# Designing a minibinder against a DUF4440 domain-containing protein

The target is a DUF4440 domain-containing protein from Gammaproteobacteria.

Target sequence: MTSEQQKALTKQLIALELQLHQAETRRNKALLNLLVANGFEEIASSGVRFNKAHVLQRLPEEQAPSVDAFDFEVRLLSKDLAQVLYKAKLRKAGEMQSKLSLRSSLWQLNSLGWQMVFHQGTAVLPASGPV

Starting binder sequence: MSSELTEEQLEEIEEKIRKAHERIKRIAESGKGFSEEDIKLVAAELREILRAAKEAGLFEDVAKAIKFLFGRYFKLYPGLKKAFEEVYEEVKKE

Modelled complex:
């Protein structure tokens, strides 16, 4: 893969990750079904596991958090498997403070294009907060 | 709008989208462009998809998903874009 091809793929995968953060996308079950693989698994920061069926049921019903995603790294593990690593500051509606997490996603290439097969967020706790 | 969506309805819609996408990709990769017959076949497939979506209460959501998945082909092939827009309006009015 050339450097230019790798840069283009990196931009594509970051855009797909960001697409899944959009409230309009998260409310669209048909689009979620195209972006999320049938074997999808998520490990929440609570330790709870979610599959695709849960995502399709849960995301349209919840209010999407405000997400500021940055420091992306894309690792091409094979021609049809990529890992997207990044940091995210999330703020749920009604909350004053953003929470920082480290995020890891796996994307797999198939006949519909790239689909997410795995996502995990790891919370980064503040040392202490002011009173 | 229907609050219920079965896994079977989503799978049916996805399969129809997959078949239409594979046809468009194959024709685009041939280098010959889209003939009138090609556009008629794709339009029929898109009509089936949007009718299934409307029955499931997902018409607008599926239309947006089609635009997302097929968008680069619609930009490269205006006849294809026009066919989708015509089918969209046709099925919306049904």

All structures and effects on binding are computed rather than measured, with a model's score for the interface used to compare designs.

## 1. Mutant I17M+R18E+K64R+A65D

Relative to the starting design, our first baseline, I17M+R18E+K64R+A65D ranks lower. The replacements lie in binder helices 1 and 3 and add net negative charge. Neither design adopts a reliable pose on the target, so contacts cannot explain the difference.

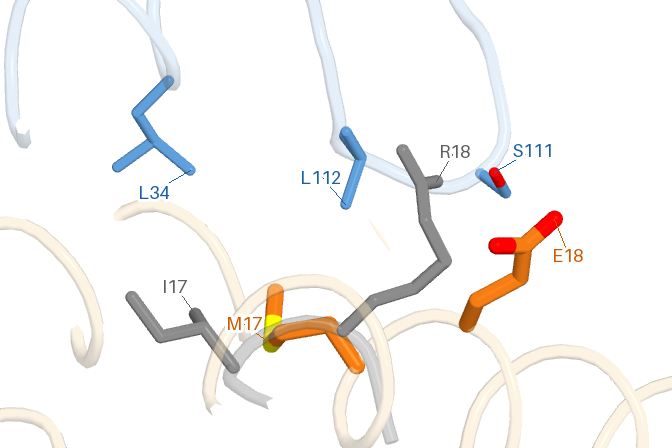
R18E and I17M are shown near target Leu34, Ser111 and Leu112, with old side chains gray, new ones orange and target residues blue. Here and below, any dashes link polar atoms that lie close in one sampled model; the discussion ignores those that don't recur across predictions.

## 2. Mutant V62L

V62L is inferior to the baseline by the score. It lengthens a hydrophobic side chain in helix 3, but the binder's placement remains uncertain and no contact accounts for the decline. Val62 stays.

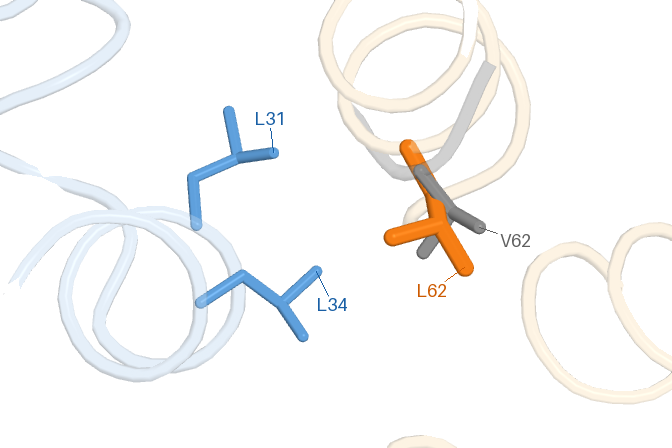
V62L is shown near target Leu31 and Leu34, with the old binder laid onto the new pose.

## 3. Mutant H21M+K64G

The pair H21M+K64G is expected to reduce affinity. Methionine removes a polar ring from helix 1, while glycine removes a charge from helix 3 and generally weakens helices. Without a dependable pose, either could be responsible.

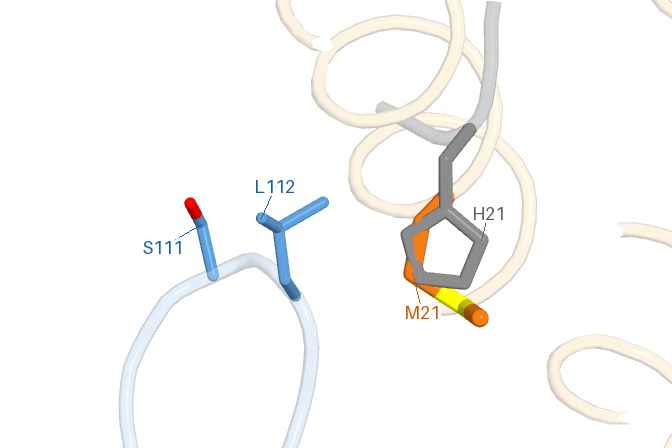
H21M is shown near target Ser111 and Leu112.

## 4. Mutant D61L+A65V

D61L+A65V ranks below the baseline. Both replacements make helix 3 more hydrophobic, yet the model still finds no convincing way to dock the binder, and neither is kept.

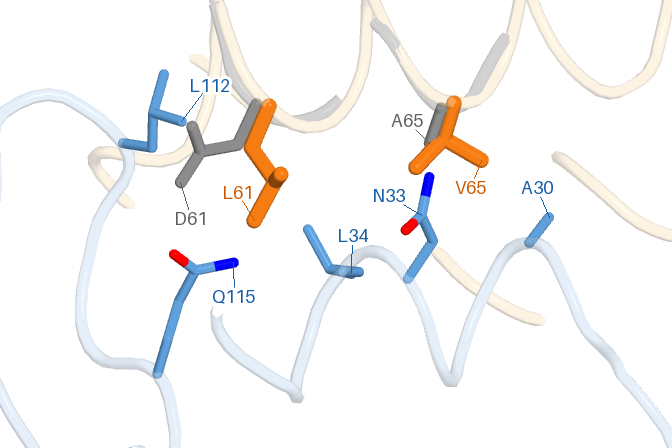
D61L and A65V are shown near target Ala30, Asn33, Leu34, Leu112 and Gln115, with the old binder laid onto the new pose.

## 5. Mutant L10E+K64P

Combining L10E+K64P is predicted to destabilize the complex. Glutamate puts a charge at a hydrophobic position in helix 1, and proline may distort helix 3 because it cannot donate a backbone hydrogen bond. With the pose unresolved, these explanations remain conjecture.

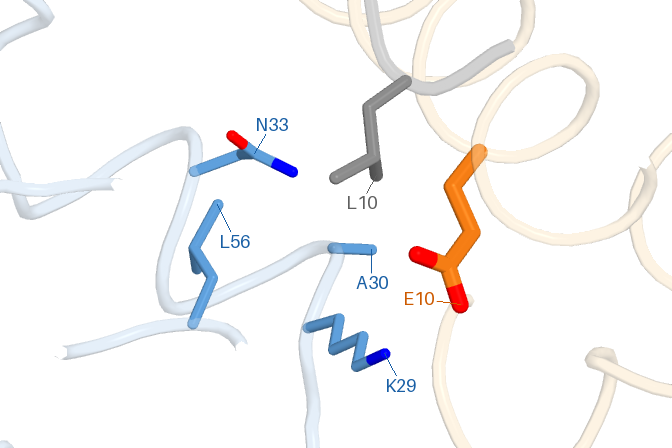
L10E is shown near target Lys29, Ala30, Asn33 and Leu56.

## 6. Mutant E14R+E22R+F68M+L69K

By the score, E14R+E22R+F68M+L69K is inferior. It reverses two charges in helix 1 and exchanges an aromatic ring and a leucine in helix 3 for flexible chains. There are no trustworthy contacts to interpret, and the starting design remains the baseline.

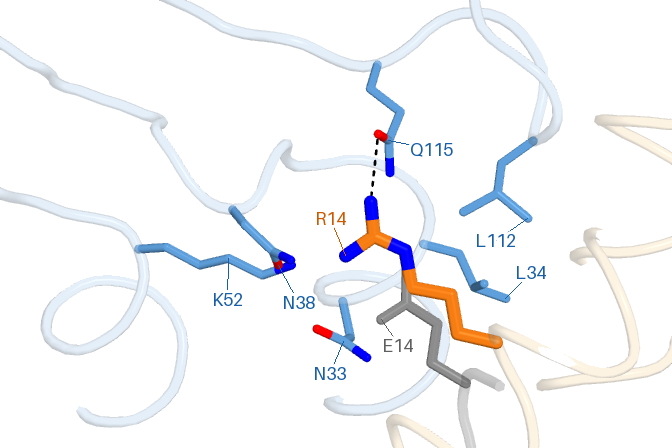
E14R is shown near target Asn33, Leu34, Asn38, Lys52, Leu112 and Gln115.

## 7. Mutant L58M

L58M is expected to enhance affinity greatly. The binder now takes up a well-defined pose, with Met58 of helix 3 resting against target Ala30. Methionine is unbranched and more flexible than leucine, which may let it fit against this small helical residue, although that contact alone hardly explains so large a gain. This mutant becomes the baseline.

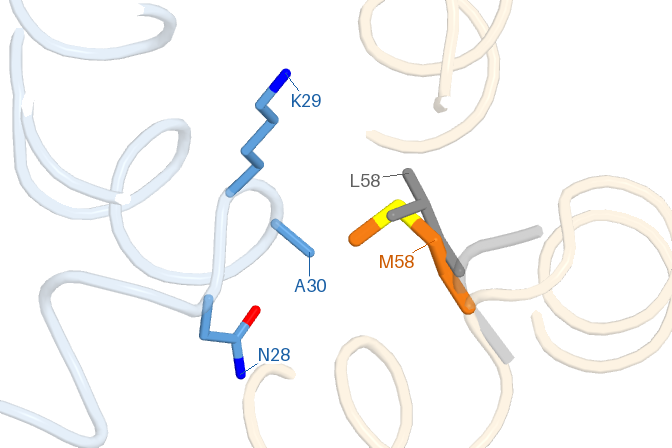
L58M is shown near target Asn28, Lys29 and Ala30.

## 8. Mutant K64S

K64S ranks far below the new baseline. Binder Lys64, in helix 3, forms a salt bridge with target Glu24. Serine is uncharged and much shorter, and with it the pose is no longer reliable. Because the replacement is made alone, it suggests that this site needs a long, positive side chain.

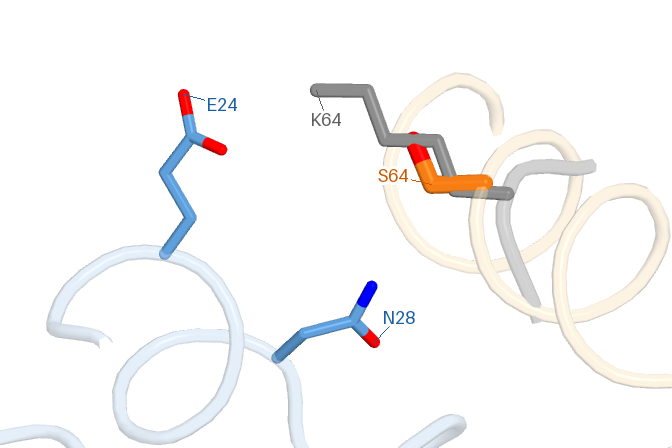
K64S is shown near target Glu24 and Asn28.

## 9. Mutant L5F+L10I+R18Y+M58W

L5F+L10I+R18Y+M58W is predicted to destabilize the complex severely. In the baseline, binder Leu5 grazes target Lys29, Leu10 lies against Ala30 and Asn33, and Met58 also meets Ala30. Binder Arg18 hydrogen-bonds to target Ser111 and leans on Leu112.

The mutant has no settled pose. Tryptophan may crowd Ala30, and tyrosine may fail to reproduce arginine's bond, but the effects cannot be separated.

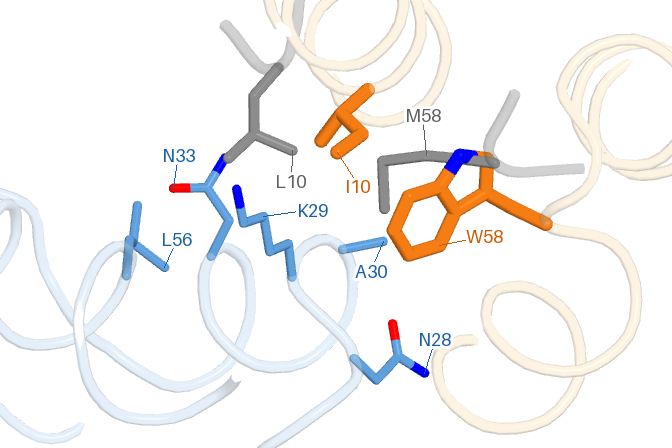
L10I and M58W are shown near target Asn28, Lys29, Ala30, Asn33 and Leu56.

## 10. Mutant L10I+E14D+M58L+V62Y

A large reduction in affinity is expected for L10I+E14D+M58L+V62Y. Baseline residues Leu10, Met58 and, lightly, Val62 gather around target Ala30, while binder Glu14 hydrogen-bonds to target Asn33 and contacts Leu112.

The defined pose disappears. Restoring Leu58 undoes the earlier gain's only replacement and might suffice to explain this, though aspartate's shorter reach, isoleucine's different branching or tyrosine's bulk could contribute.

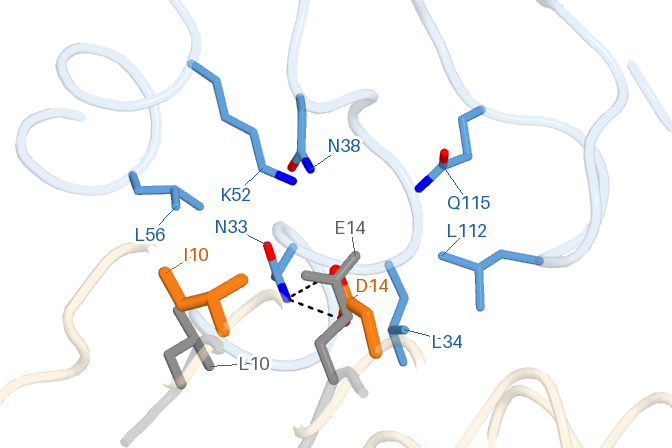
E14D and L10I are shown near target Asn33, Leu34, Asn38, Lys52, Leu56, Leu112 and Gln115.

## 11. Mutant R18K+D61G+K64E+L69Y

R18K+D61G+K64E+L69Y is far inferior by the score. In the baseline, binder Arg18 engages the target's Ser111–Leu112 loop, Asp61 contacts Asn28 and shares a backbone hydrogen bond with it, Lys64 pairs with Glu24, and Leu69 nestles against Leu34 and Leu112.

The mutant cannot be placed with confidence. Glu64 would face a like charge on target Glu24, a plausible cause given K64S, although the other replacements may matter too.

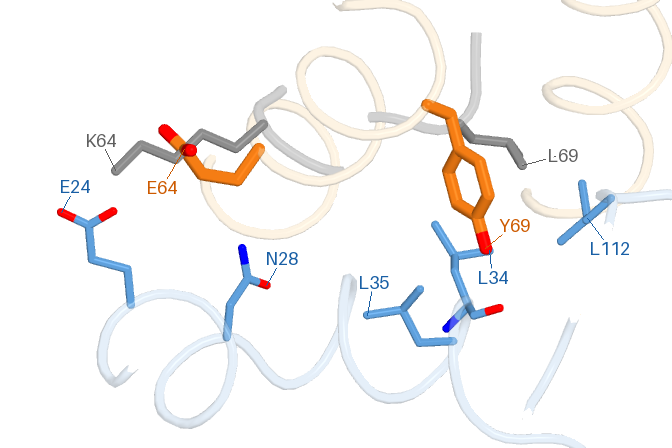
L69Y and K64E are shown near target Glu24, Asn28, Leu34, Leu35 and Leu112.

## 12. Mutant R18F+K64I

With R18F+K64I, the design ranks much lower. Phenylalanine cannot supply Arg18's hydrogen bond to target Ser111, nor can isoleucine supply Lys64's salt bridge to target Glu24, and the pose becomes uncertain. Hydrophobic bulk seems a poor substitute for these polar interactions taken together. The L58M design remains the baseline.

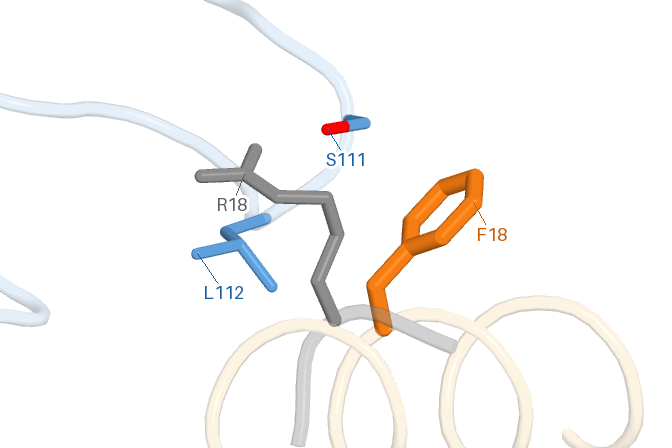
R18F is shown near target Ser111 and Leu112.

## 13. Mutant T6E

T6E is predicted to stabilize the complex. Binder Thr6, early in helix 1, makes no persistent contact with the target, whereas Glu6 forms a salt bridge with target Lys29. The added length and negative charge probably secure this edge of the interface without sacrificing an existing interaction. Glu6 joins Met58 in the baseline.

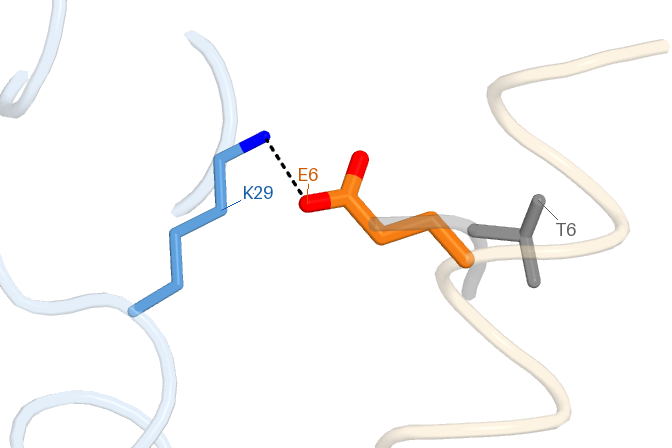
T6E is shown near target Lys29.

## 14. Mutant E7M+H21M+E22D+R72E

The mutant E7M+H21M+E22D+R72E is superior by the score. Binder Glu7 has no lasting target contact, but Met7 reaches Leu56 on a target helix, a natural hydrophobic pairing.

Farther along helix 1, binder His21 hydrogen-bonds to the backbone of target Ser111 and contacts Leu112, while Glu22 rests on Ser111. Their successors, Met21 and Asp22, only brush Ser111, but binder Lys25 now bonds to its backbone. Position 72 in helix 3 has no consistent contact before or after.

The new interactions may outweigh those lost, though no single replacement can be credited. All four are carried forward.

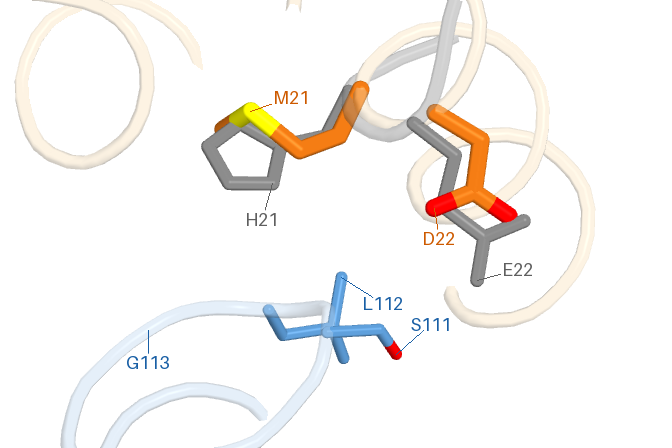
H21M and E22D are shown near target Ser111, Leu112 and Gly113.

## 15. Mutant L10Y+K25R+D61E+V62K

L10Y+K25R+D61E+V62K is expected to reduce affinity sharply. In the baseline, binder Leu10 covers target Lys29 and Ala30, Val62 skims Ala30, Asp61 meets Asn28 through packing and a backbone hydrogen bond, and Lys25 bonds to the Ser111 backbone.

Every replacement is larger, and the mutant loses its defined pose. Crowding around target residues 28–30 is one possible reason. Preserving the charges at binder positions 25 and 61 does not protect the combination.

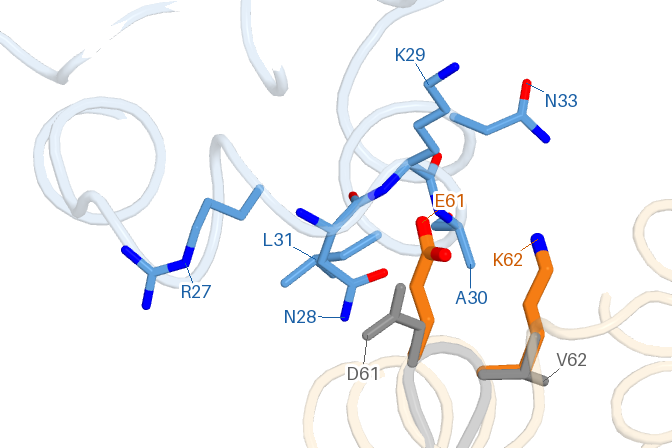
D61E and V62K are shown near target Arg27, Asn28, Lys29, Ala30, Leu31 and Asn33, with the mutant laid onto the earlier design's pose.

## 16. Mutant K25I

On its own, K25I is predicted to destabilize the complex markedly. The amino group of binder Lys25 can donate a hydrogen bond to the backbone of target Ser111, whereas Ile25 has no side-chain donor and makes only glancing contact with that residue. This loop apparently needs a polar partner with enough reach, so Lys25 stays.

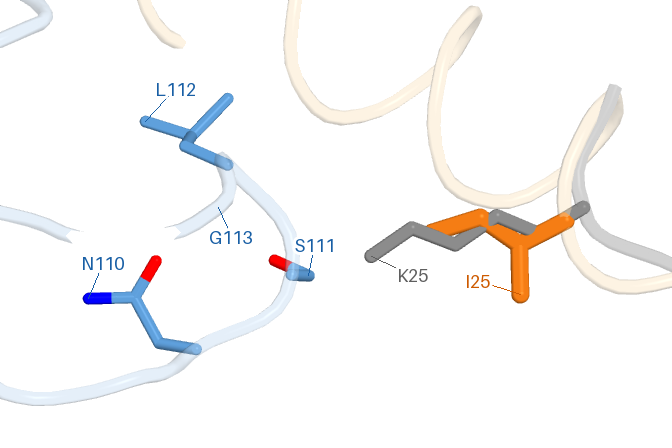
K25I is shown near target Asn110, Ser111, Leu112 and Gly113.

## 17. Mutant L69K+F70L

L69K+F70L ranks higher than the baseline. Binder Leu69 lies against target Leu112, whereas Lys69 packs against Leu34 and hydrogen-bonds to the Leu112 backbone. Lysine may suit this spot because it combines a hydrocarbon stem with a polar tip. Neither Phe70 nor Leu70 steadily contacts the target, but an indirect contribution cannot be excluded.

Elsewhere, binder Leu10 gains a backbone hydrogen bond with target Asn33, Arg18 packs against Ser111, and Met21 settles onto Leu112. Both replacements are kept. L69K also appears in lower-ranking mutant 6, so a combination's outcome need not reflect each member's value.

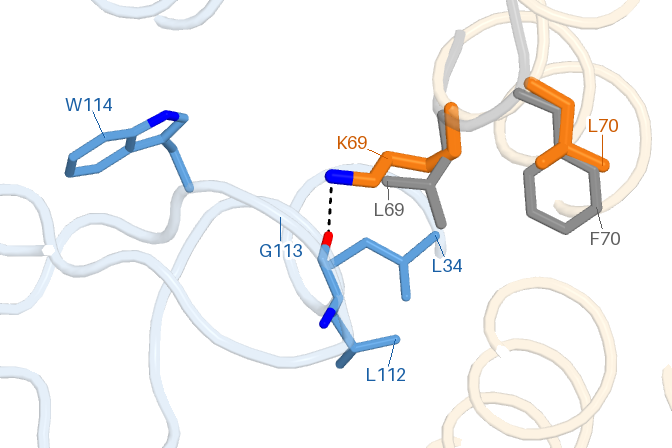
L69K and F70L are shown near target Leu34, Leu112, Gly113 and Trp114.

## The final design and the target's preferences

The best design is mutant 17, which carries T6E+E7M+H21M+E22D+L58M+L69K+F70L+R72E. It ranks far above the starting design and has a confidently predicted interface.

Final binder sequence: MSSELEMEQLEEIEEKIRKAMDRIKRIAESGKGFSEEDIKLVAAELREILRAAKEAGMFEDVAKAIKFKLGEYFKLYPGLKKAFEEVYEEVKKE

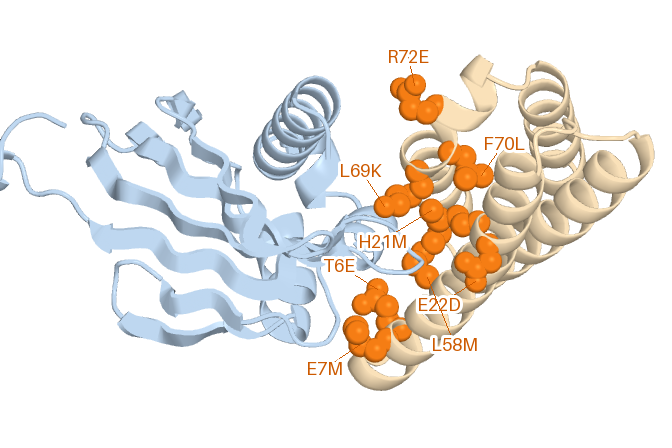
The final complex is shown with the target pale blue, the binder pale orange and side chains that differ from the start as orange spheres.

The predictions favor a hydrophobic center presented by binder helices 1 and 3. Leu10, Val62 and Ala65 surround target Ala30, Ile17 meets Leu34, and Phe68 spans Leu16, Gln19, Leu31 and Leu35. Met7 extends the packing to target Leu56. Methionine is strongly preferred to leucine at binder position 58, although it is not among the final contacts and may act indirectly.

Around this center, the predictions favor matched polar groups: a negative side chain at binder position 6 for target Lys29, and a positive one at 64 for Glu24. Binder Ser3, Glu14 and Asp61 form hydrogen bonds with target Gln57, Asn33 and Asn28, respectively. The target's Ser111–Leu112 loop appears to suit long hydrogen-bond donors, supplied by Arg18, Lys25 and Lys69, with Met21 packed alongside.

The clearest changes to avoid, according to the predictions, are those that remove the charge at binder position 64 or the donor at 25. Larger side chains around target Ala30 also appear unfavorable, though that evidence comes mainly from combined replacements.